A glutamate on one strand of the target, a probable chorismate pyruvate-lyase from Methylococcaceae, sat within hydrogen-bonding reach of the starting nanobody's CDR2 loop. A computational model judged predicted interfaces, so all structures and binding changes here were calculated rather than measured.

Target: MESWVFERGSLTRRLKAACGADFNVRVIRQGFAHPFPDEALLLKLRSGRRALVREVELRSRERRLVLARSVLPAQTLKGAGRRLAHLGNRPLGEILFASRRPRRHGFEAALAEDRHWRPAVRAGSGSAGPVWGRRSLYSIAGRPLLVAEFFLPAVLSVPESA

Starting nanobody: QVQLVESGGSLVQPGGSLRLSCAASGRTFSTYTMGWFRQAPGKEREFVAAITLFGLLINYADSAKGRFTLSRDNTKNTVYLQMNSLKPDDTAVYYCAAFRSFSGSTNEEDYDYWGQGTQVTVSS

Numbering ran sequentially along each chain, not by an antibody scheme. The glutamate was target E108, and CDR2 also met helical target residues D38, L41 and L42. CDR3 lay across the target's strands and reached its R115 and H116. Below, residues belong to the binder unless marked as the target's.

Trial 1 made T31H/L56F/F102Y/G104S. T31 in CDR1 had grazed target A110, L56 in CDR2 had met target L42, G106 and E108, and in CDR3 F102 had covered target G133, R134, R135 and F150 while G104's backbone bonded to target D38. The variant was far less likely to bind, by the model. No reliable pose emerged, so the cause stayed unclear.

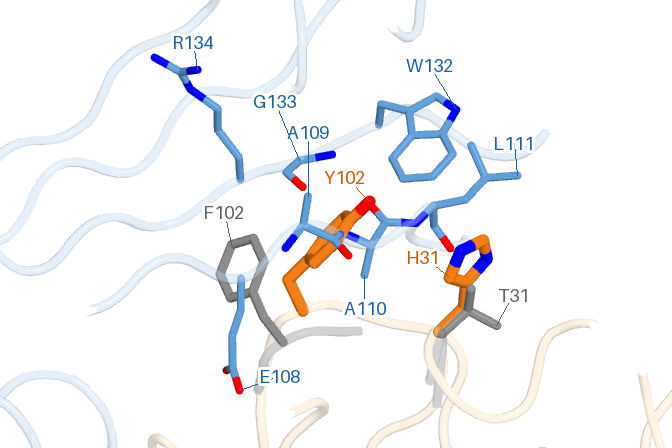
F102Y and T31H on the earlier pose near target E108, A110 and R134, with old side chains gray, new ones orange and target residues blue. In every panel, a dashed line is a polar contact in that particular model; the text follows the consensus of the predictions, so the two can differ.

Trial 2 introduced G55S/L56I/S103I/D110G. The backbones of G55 and L56 had hydrogen-bonded to target E108, S103 to target D38, and D110's backbone to target H116. These mutations were predicted to impair binding severely. The model could not place the nanobody confidently; altered backbone preferences in both loops may have contributed.

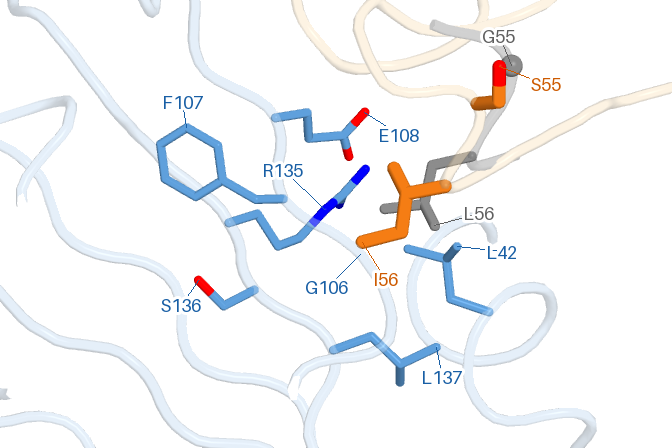
L56I and G55S near target L42, G106 and E108.

Trial 3 combined L56G/L57V/F102L/D112M. The leucines had rested on target L42, F102 had covered the strands, and D112 had formed a salt bridge with target R115. By the model, binding became much less likely. There was no dependable pose, plausibly because the set removed both nonpolar bulk and a charge pair.

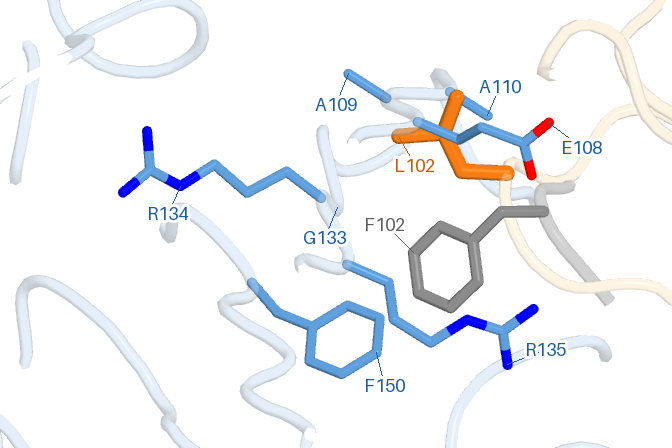
F102L on the earlier pose near target G133, R135 and F150.

In trial 4, G55R/R100G/S103F/D110E replaced residues touching target E108, L111, D38 and H116, respectively. The set was predicted to impair binding. G100 made a backbone bond with target E113, F103 leaned on target D38 and R118, and F54 gained packing, but R55 only brushed target E108. Losing the hydrogen bonds at 55 and 103 may have outweighed the gains.

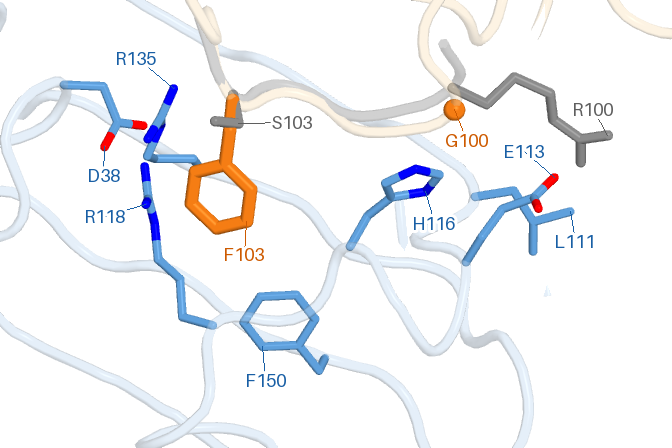
R100G and S103F near target D38, E113 and R118.

Trial 5 made L53P/N59F/G104L/Y111W. L53 had contacted target E108 and A110, N59 target L41, and G104 target D38, while Y111 had no lasting contact. The mutations were predicted to improve binding, and the variant became the running best. P53, L104 and W111 touched the target lightly, and S103 lost its bond to target D38. F59 lay on target L41, and F54 settled against target F6, F107 and E108. Proline may have steadied CDR2, though no mutation was tested alone.

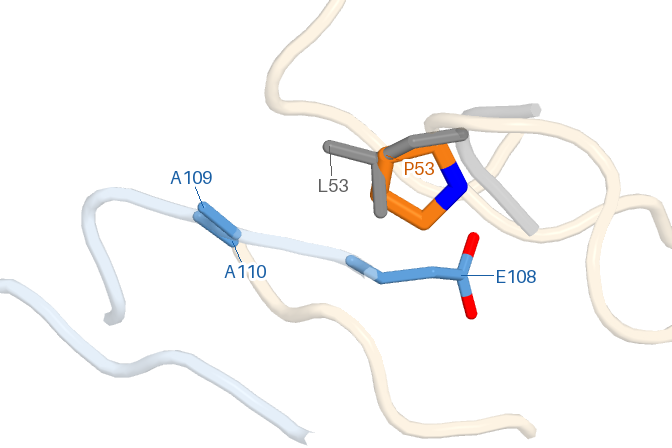
L53P beside target E108, A109 and A110.

Trial 6 applied F54L/L57P/S101G/F102V to that design. F54 had lain against target F6 and the E108 strand, L57 against target D38, L41 and L42, S101 against target H116, and F102 across the strands. The model rated binding far less likely. It found no trustworthy pose, perhaps because aliphatic side chains could not cover what the rings had.

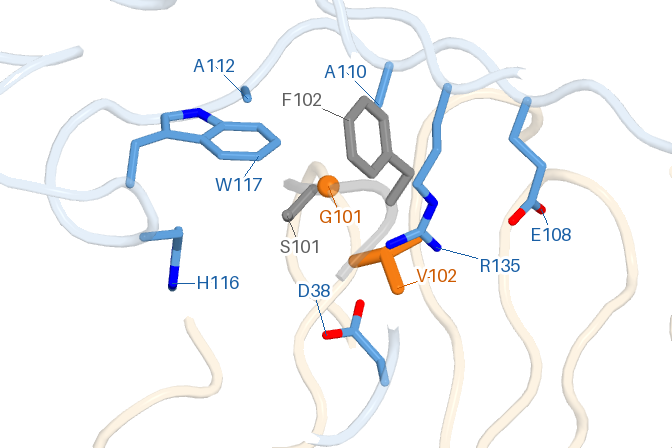
F102V and S101G on the earlier pose near target A110, H116 and R135.

Trial 7 paired F59I/F102Y, changing the ring on target L41 and the ring over target G133 to R135. This variant was more likely to bind, by the model, and took over as the running best. I59 only skimmed target L41, while Y102 kept the core strand packing and a backbone bond to target R135. The contacts did not explain the gain, but they suggested that tyrosine alone had not caused trial 1's result.

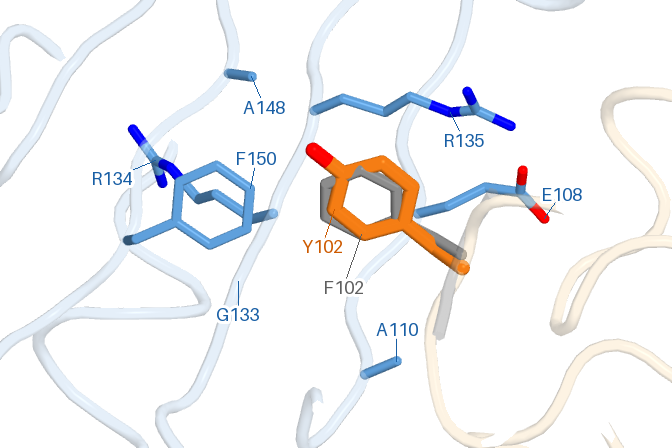
F102Y near target G133, R134, R135 and F150.

Trial 8 tested F54R/L57I, where F54 had packed against target F6, F107, E108 and A109, and L57 against target D38 and L41. The pair was predicted to impair binding greatly. I57 kept its helix contacts, but R54 retained only target E108, and R100 lost the salt bridge and backbone bond it had by then formed with target E113. Arginine probably suited the aromatic patch poorly, despite the nearby acid.

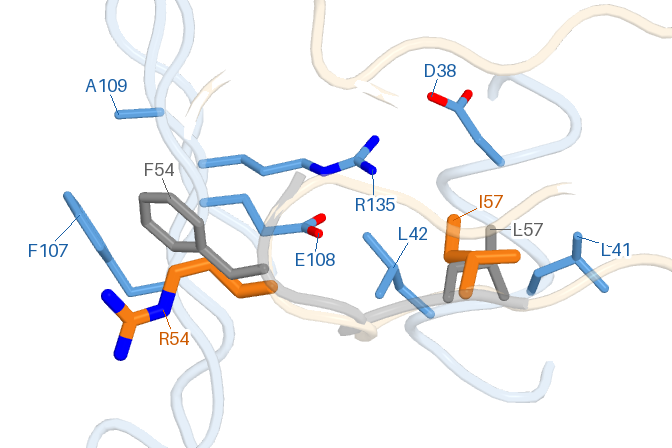
L57I and F54R near target L41, L42, F107 and E108.

In trial 9, T52N/D112V changed a hydrogen-bond partner of target E108 and an acid bonded to target R115 and H116. Binding was much less likely, by the model. The pose was uncertain, though valine could not have kept the salt bridge.

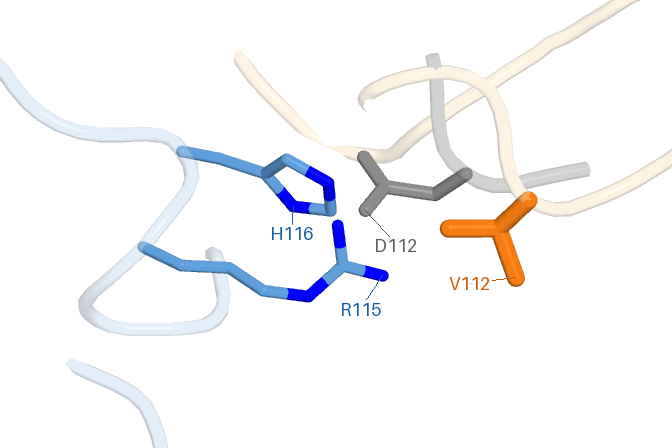
D112V near target R115 and H116.

Trial 10 made I59Y/L104V, at residues lightly touching target L41 and D38, respectively. This was predicted to impair binding. Y59 packed more fully on target L41, and V104 still grazed target D38, so the contacts offered no clear reason.

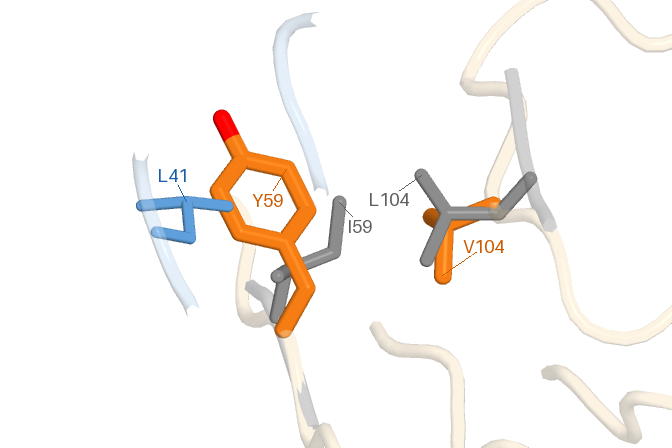
I59Y and L104V, with target L41.

Trial 11 brought in F54M/F99Y/Y102R/D110E. F54 had occupied the patch by target F6, F99 had rested on target H116, Y102 had covered the strands, and D110's backbone had bonded to target R115. The variant was less likely to bind, by the model. It docked differently: R102 moved to target F6, L111 and W132, M54 kept only target E108, and Y99 and E110 had no stable partners. Losing the rings at 54 and 102 may have unseated it.

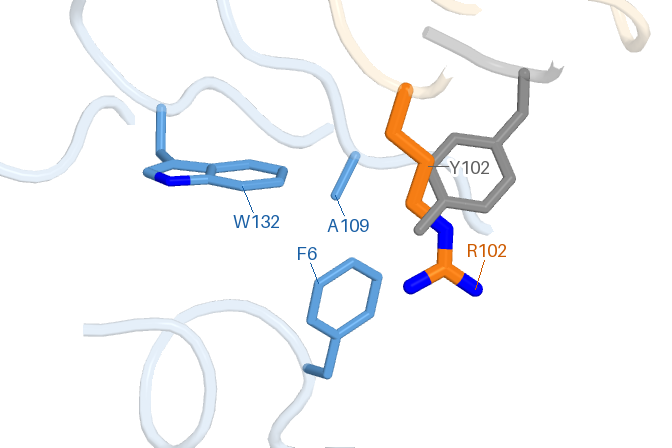
Y102R near target F6, A109 and W132, with the old binder laid onto the new pose.

Trial 12 tried P53L/Y102K. P53 had skirted target E108 to A110, and Y102 had lain on target R134, R135 and F150. The mutations were predicted to impair binding sharply, with no credible pose. Because the starting design had accommodated L53, the likelier cause was lysine, a positive charge placed beside target arginines.

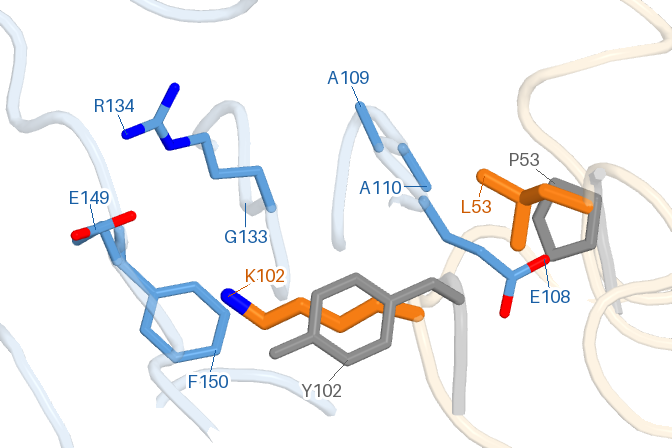
Y102K and P53L on the earlier pose near target E108, R134 and F150.

Trial 13 made F99L/Y102F/N107T/W111Y, all in CDR3. F99 had touched target H116, Y102 the strands, and W111's backbone target R115, while N107 had no regular partner. By the model, this variant was more likely to bind, and it became the running best. L99 stayed on target H116, F102 added target E108, Y111 brushed target R115, and T107 remained free. The backbones of L104 and D110 gained bonds to target D38 and H116, and I59 packed on target L41, although G55 lost its bond to target E108. CDR3 may have seated better overall.

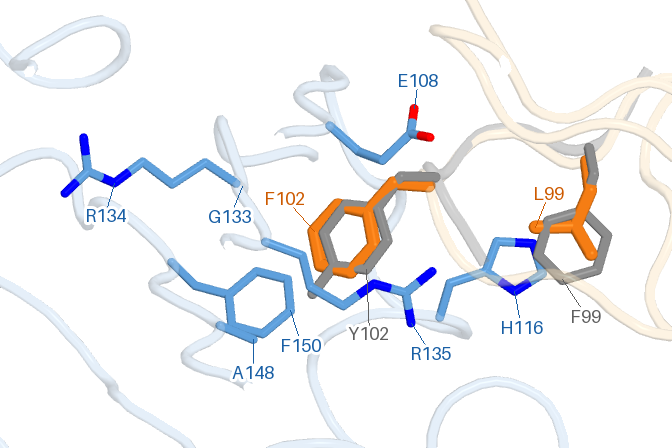
Y102F and F99L near target E108, H116, R135 and F150.

Trial 14 introduced T31I/Y32F/T52D/S101Q. The CDR1 residues had grazed the strand around target A110, T52 had hydrogen-bonded to target E108, and S101 had nestled against target A112 and H116. The set was predicted to impair binding heavily. No pose was convincing; repulsion between D52 and target E108 was one possible cause.

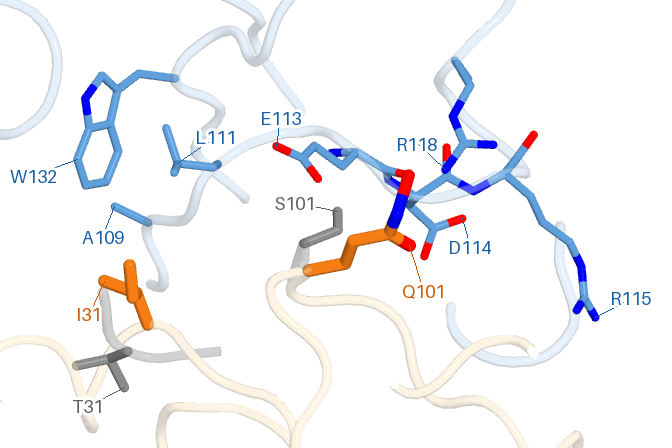
S101Q and T31I near target A109, L111, E113 and R115.

Trial 15 combined L57P/F102S, replacing the leucine on target D38, L41 and L42 and the ring on the strands. The model found binding far less likely and gave no firm pose. Proline could have distorted CDR2, and serine was probably too small to fill the ring's place.

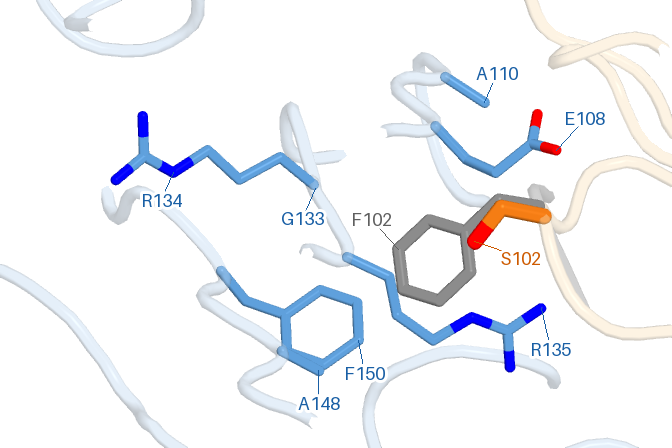
F102S on the earlier pose near target G133, R135 and F150.

In trial 16, F54L/L56F/L99S/D110Y altered the CDR2 residues on target F6 and L42, and the CDR3 residues at target R115 and H116. These mutations were predicted to impair binding by a wide margin. With no reliable pose, mismatched side-chain shapes along the E108 strand remained only a guess.

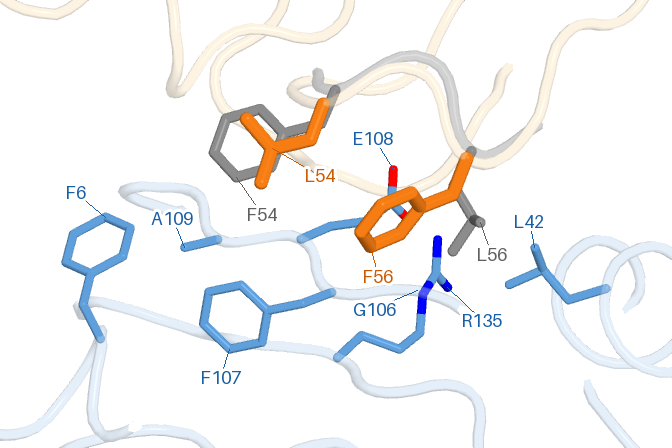
L56F and F54L near target F6, L42, G106 and E108.

Trial 17 made L56K/L99S. L56 had fitted against target L42, G106 and E108, and L99 against target H116. The variant was much less likely to bind, by the model, and could not be placed with confidence. Both mutations put polar groups where leucines had packed, which may have cost nonpolar contact.

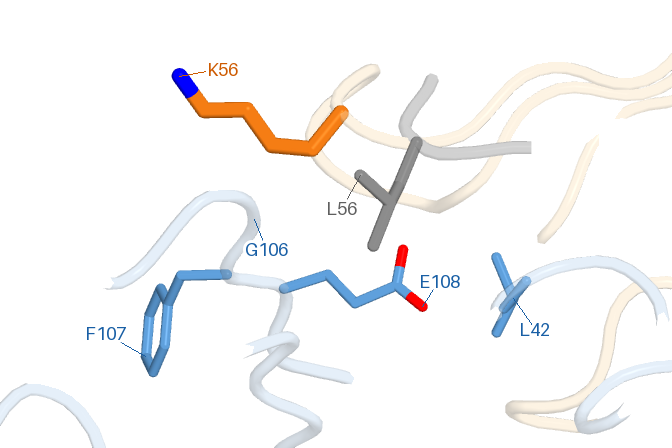
L56K near target L42, G106 and E108.

The overall best came from trial 13 and carried L53P/N59I/F99L/G104L/N107T relative to the start. It had a confidently modelled interface and was far more likely to bind than the starting nanobody, by the model.

Final nanobody: QVQLVESGGSLVQPGGSLRLSCAASGRTFSTYTMGWFRQAPGKEREFVAAITPFGLLIIYADSAKGRFTLSRDNTKNTVYLQMNSLKPDDTAVYYCAALRSFSLSTTEEDYDYWGQGTQVTVSS

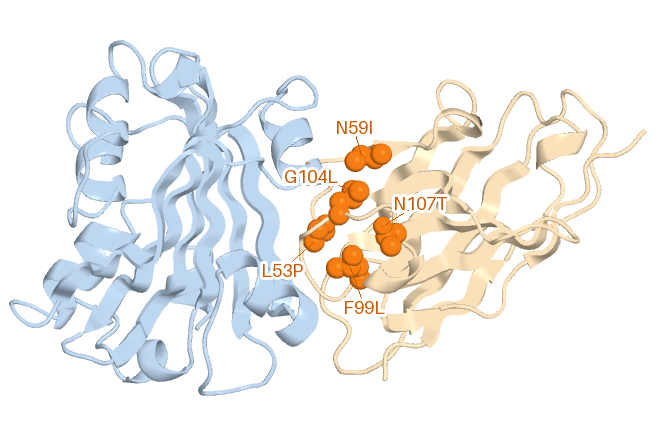
The whole final complex, with the target pale blue, the binder pale orange and side chains differing from the start as orange spheres.

The predictions favored an aromatic ring at 102, phenylalanine or tyrosine, over target G133 to R135 and F150, and phenylalanine at 54 against target F6 and F107. Around target E108, they favored T52 and the CDR2 backbone as hydrogen-bond donors, with L56, L57 and I59 supplying nonpolar contact to target L41 and L42. In CDR3, they favored a nonpolar residue at 99 on target H116, R100 paired with target E113, D112 paired with target R115, and backbone bonds from D110.

Since mutations always came in groups, the warnings were tentative. Predicted binding fell in every variant that removed the ring at 54 or 102, replaced T52, G55, L56, L57, D110 or D112, or put serine at 99. A positive charge at 54, 56 or 102 never appeared in a favored design, so it looked best avoided even near target E108.